The nanobody covers a largely helical surface of the ribonuclease VapC from Planctomycetota, where a patch of aromatic and leucine side chains is bordered by glutamates and glutamines.

Target sequence: MAIVIDASATLSWLFGEDDPGEWIENHLQAGRLIAPSLWQLEVAHAVLKKERQRHLTRQQADSFLGLLDALPIEIVPPPLRTLQQIAVVARPHQLSAYDATYLDLVIRRQAELLTLDQNLRDAARRLGIPLIEKST

Starting nanobody: QVQLVESGGGLVQPGGRLRLSCAASGFKFSVIVMQWYRQSPGTERELVAAIIGDLGATDYGDSVKGRFTISRDNAKTTVYLEMNSLKPEDTATYYCSAYQRGRFYWGRGTQVTVSS

All structures and effects on binding come from computation, not experiment. Each design mutates the baseline, the best nanobody up to that point. Residues are numbered sequentially along each chain, not by an antibody scheme.

## Design 1: Y99K

Y99K replaces a CDR3 tyrosine that rests against target F15 and F64. The design is predicted to bind far worse, and no reliable complex emerges. A charged, flexible lysine is probably a poor partner for these aromatic rings.

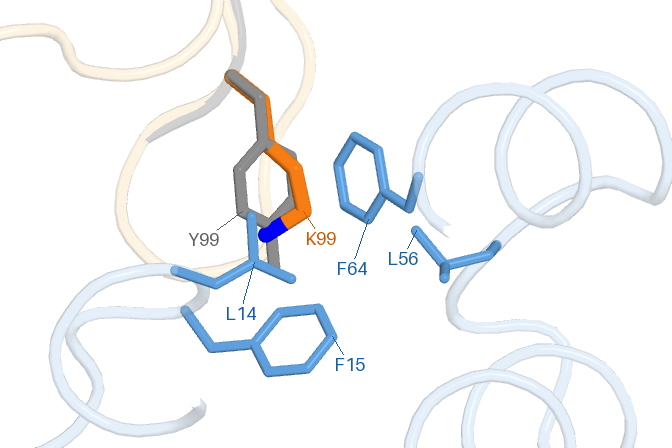
Y99K is overlaid on the baseline pose near target F15 and F64, with the old side chain gray, the new one orange and target residues blue. Here and below, any dashes link polar atoms that lie close in one sampled model; only those that persist from model to model count as bonds in the text.

## Design 2: G53K

In CDR2, G53 only grazes target W13 and E25. Mutating it to lysine leaves predicted binding about the same. K53 forms a salt bridge with target E25, but backbone hydrogen bonds from binder S30 and D54 disappear, possibly cancelling the gain. The baseline keeps glycine.

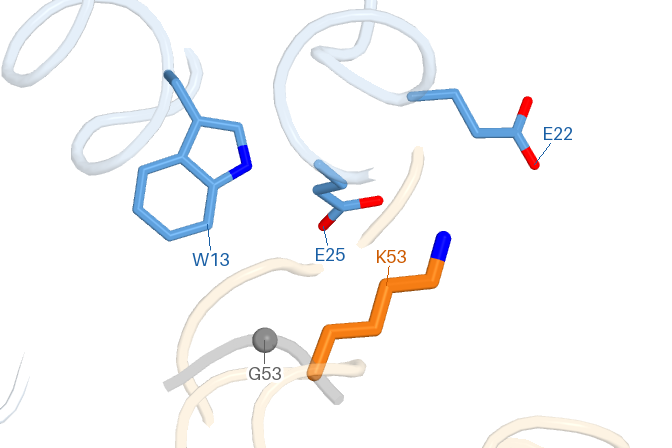
G53K is shown with target W13, E22 and E25.

## Design 3: A57M

A57M lengthens a CDR2 side chain lying against target A70 and L71. It underperforms badly in silico, and the nanobody cannot be placed with confidence. Methionine may need more room than this helix face allows.

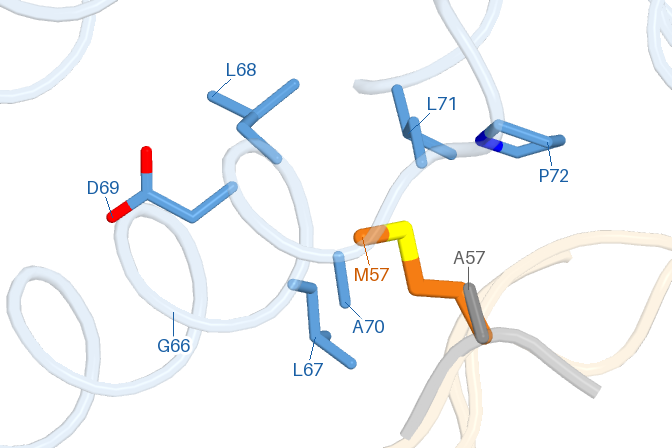
A57M is overlaid on the baseline pose beside target A70 and L71.

## Design 4: I52Y

Tyrosine replaces I52, a CDR2 residue in contact with target W13 and L67. Predicted binding is far worse. There is no dependable model, but the larger ring plausibly crowds a site that isoleucine already fills.

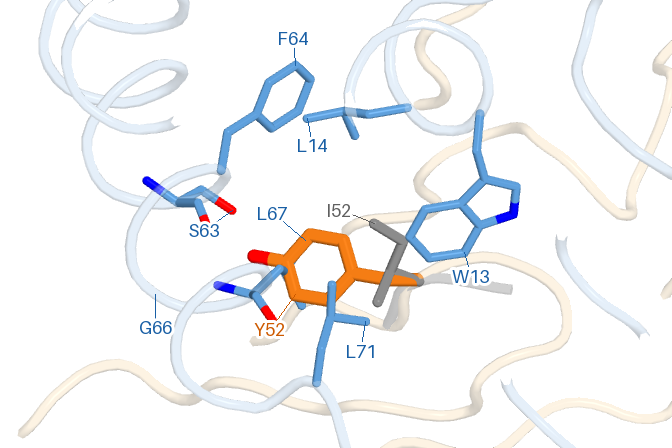
I52Y is overlaid on the baseline pose near target W13 and L67.

## Design 5: Y99R

Y99R puts arginine where tyrosine meets target F15 and F64. This design is predicted to bind far worse and yields no trustworthy pose. As with lysine, charge appears ill suited to this nonpolar patch.

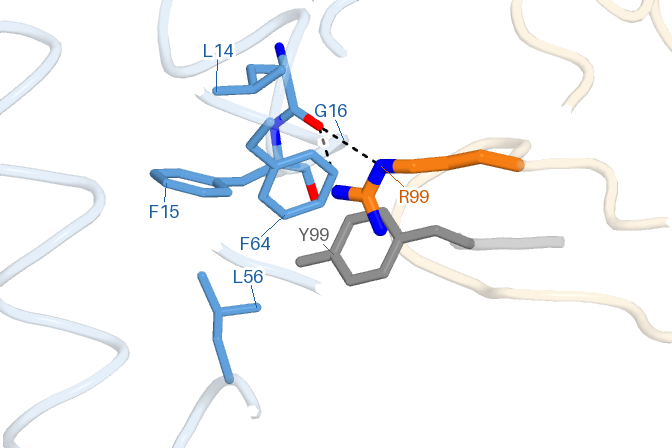
Y99R appears with target F15, L56 and F64.

## Design 6: G53S, L55M and F104K

G53S, L55M and F104K are made together. In the baseline, G53 skims target W13 and E25, L55 contacts target W13, L28, Q29 and P72, and CDR3's F104 covers target L56, Q60 and F64. The combination underperforms heavily in silico, with no convincing complex. Trading an aromatic contact for a charge is a plausible cause, but no mutation can be singled out.

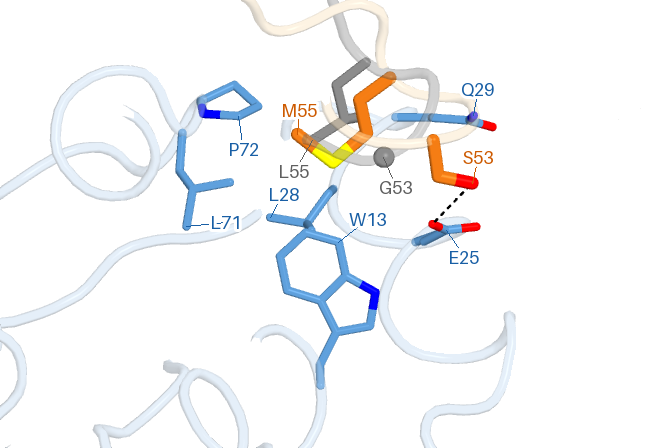
L55M and G53S are shown with target W13, E25, L28 and P72.

## Design 7: V33Y

V33Y enlarges a CDR1 valine seated on target F64 and L67. Binding is predicted to be far worse, and the pose is uncertain. Tyrosine probably cannot fit this close to the helix.

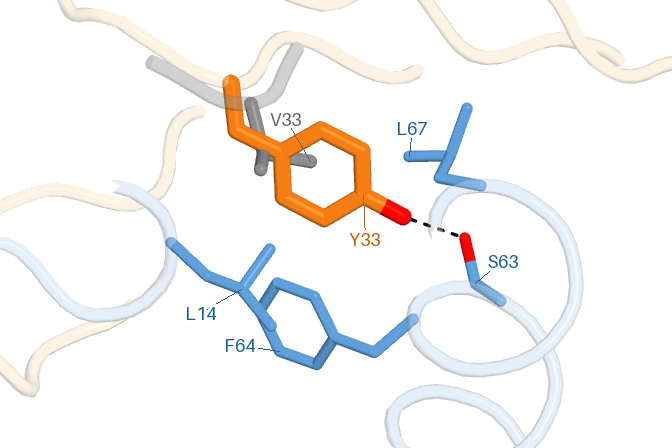
V33Y is drawn beside target F64 and L67.

## Design 8: A57W

Tryptophan takes the place of A57, which touches target A70 and L71. In silico, the design underperforms by a wide margin. No credible complex results, again suggesting limited space.

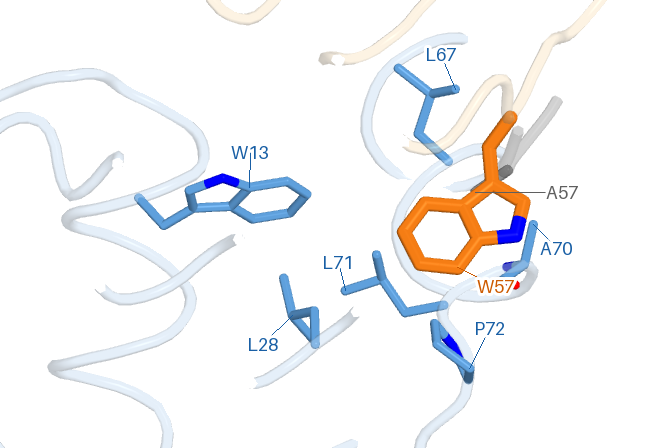
A57W appears near target L67, A70 and L71.

## Design 9: V33I

V33I adds one carbon to the valine facing target F64 and L67. It is predicted to bind worse, though less severely than V33Y. The pose is unreliable, but the two results suggest a snug, valine-sized site.

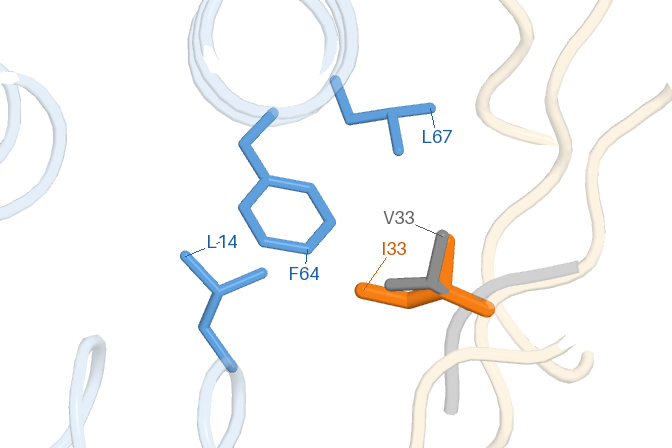
V33I is shown with target L14, F64 and L67.

## Design 10: D54S

D54S changes a CDR2 aspartate that makes a backbone hydrogen bond to target E25 while holding a like charge near it. The design outperforms the starting nanobody in silico and becomes the baseline. Serine keeps that bond and adds another to E25, and removing the repulsion probably helps. Elsewhere, binder L47 engages target Q59, while binder F29 leaves target P20.

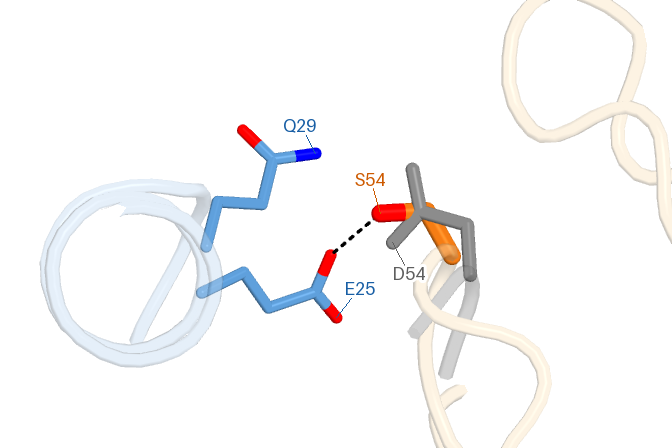
D54S is drawn with target E25 and Q29.

## Design 11: I32P

Proline replaces I32, which leans on target W13 from CDR1. The result is predicted to bind far better, so I32P joins D54S in the baseline. P32 retains W13 and reaches target G16. Binder V33 and I52 gain target L14, and framework Y37 hydrogen-bonds to target Q60, although binder F104 loses target F64. Proline restricts the backbone and may hold CDR1 in a shape that suits this surface.

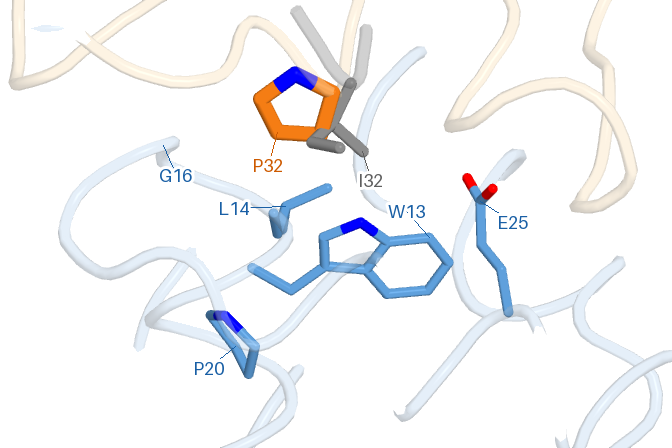
I32P appears beside target W13, L14 and G16.

## Design 12: A57I

A57I substitutes a branched side chain for the alanine against target A70 and L71. It underperforms in silico and is set aside. I57 keeps both contacts, but binder L47, A50 and I52 lose target S63, L67 and L14, respectively. The added bulk may shift neighbouring residues in this background.

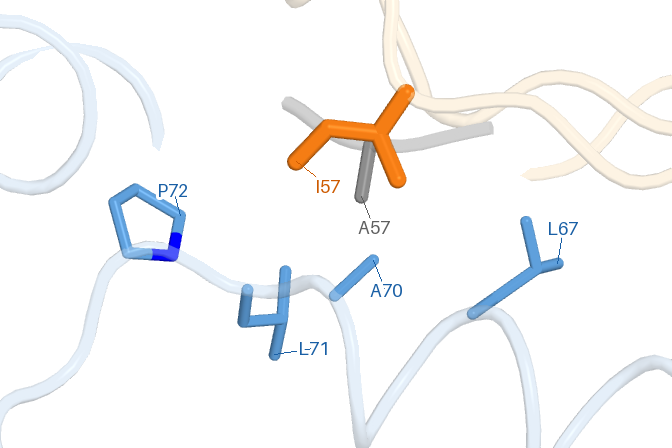
A57I is shown with target L67, A70 and L71.

## Design 13: F29G

F29G removes a CDR1 ring that has no consistent target contact in the baseline. Predicted binding is worse. G29 merely brushes target P20 and E22, while binder P32 loses target G16, and binder V33 and I52 lose target L14. The phenylalanine may therefore support the loop's shape.

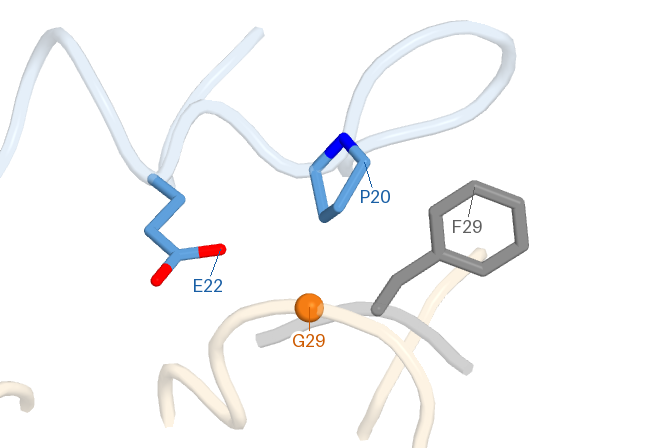
F29G is shown near target P20 and E22, with the baseline overlaid on the new pose.

## Design 14: P32L

Leucine replaces the proline that contacts target W13 and G16. The design is predicted to bind worse. L32 touches target W13 and G21, but neighbouring binder V33 loses target L14 and L67. With isoleucine also behind proline, backbone shape seems to matter more here than nonpolar bulk.

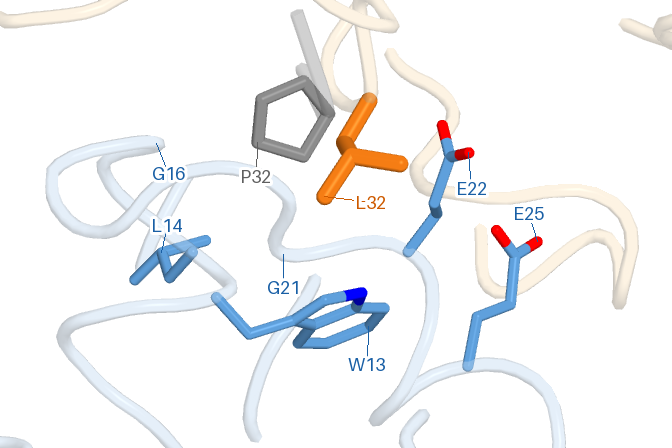
P32L appears with target W13, G16 and G21.

## Design 15: Y99L

Y99L puts an aliphatic side chain where tyrosine now meets target F15, L56 and F64. It underperforms in silico, though less sharply than the charged replacements did. L99 keeps F15 and F64 but loses L56, suggesting that a ring covers this patch better.

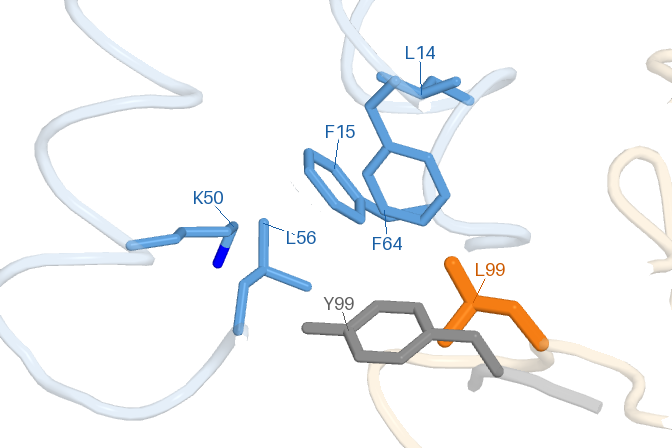
Y99L is drawn beside target F15, L56 and F64.

## Design 16: G53L, A57I and Y99F

This design combines G53L, A57I and Y99F. Beforehand, G53 lightly touches target W13 and E25, A57 meets target A70 and L71, and Y99 contacts target F15, L56 and F64. The combination is predicted to bind better, and all three mutations are kept.

F99 sits against target L14, F15 and F64, I57 retains alanine's partners, and L53 makes no lasting contact. Binder S54 gains a backbone hydrogen bond to target Q29. A ring without a hydroxyl may suit the nonpolar patch, but its contribution is not isolated. The contacts do not explain why A57I, unfavorable alone, is accommodated here.

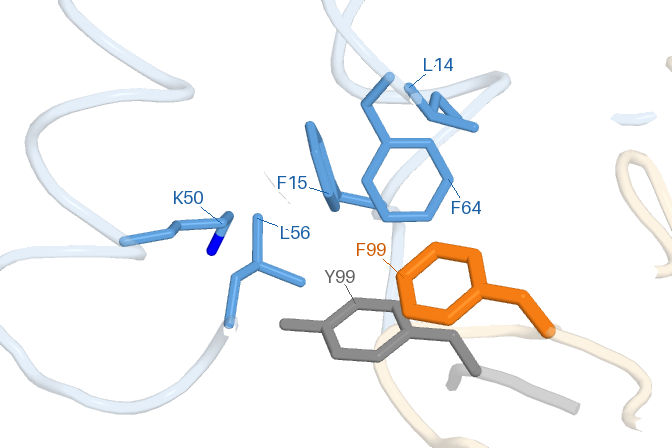
Y99F is shown with target L14, F15 and F64.

## The resulting nanobody

Design 16 is the best overall. It carries I32P, G53L, D54S, A57I and Y99F, has a confidently modelled interface, and is predicted to bind far better than the start.

Final sequence: QVQLVESGGGLVQPGGRLRLSCAASGFKFSVPVMQWYRQSPGTERELVAAIILSLGITDYGDSVKGRFTISRDNAKTTVYLEMNSLKPEDTATYYCSAFQRGRFYWGRGTQVTVSS

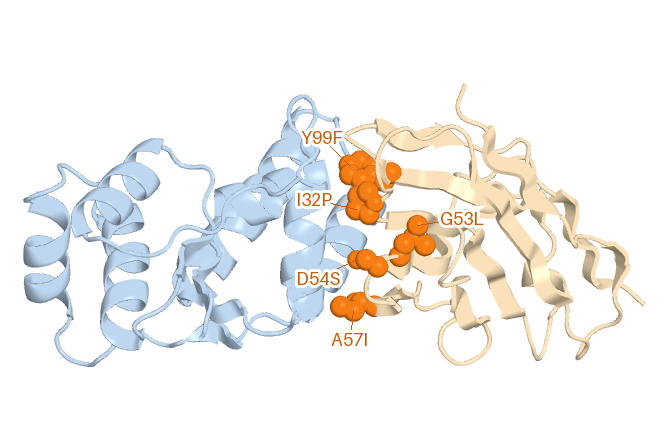
The final complex shows the target in pale blue and the nanobody in pale orange, with mutated side chains as orange spheres.

The predictions favor a binder that fits nonpolar side chains closely to target W13, L14, F15, F64 and L67. On the nanobody, this means proline at 32, valine at 33, isoleucine at 52 and an aromatic ring at 99. Binder L55 and F104 extend the nonpolar contact, though neither is tested alone, and F29 appears worth keeping for loop support. At the polar rim, neutral serine at 54 is preferred near target E25, while framework Y37, R45 and L47 hydrogen-bond to target Q59 or Q60.

The predictions disfavor positive charge at binder position 99, negative charge at 54, and larger side chains at 33 or 52. At 57, they argue against methionine and tryptophan, and support isoleucine only in the tested combination with G53L and Y99F.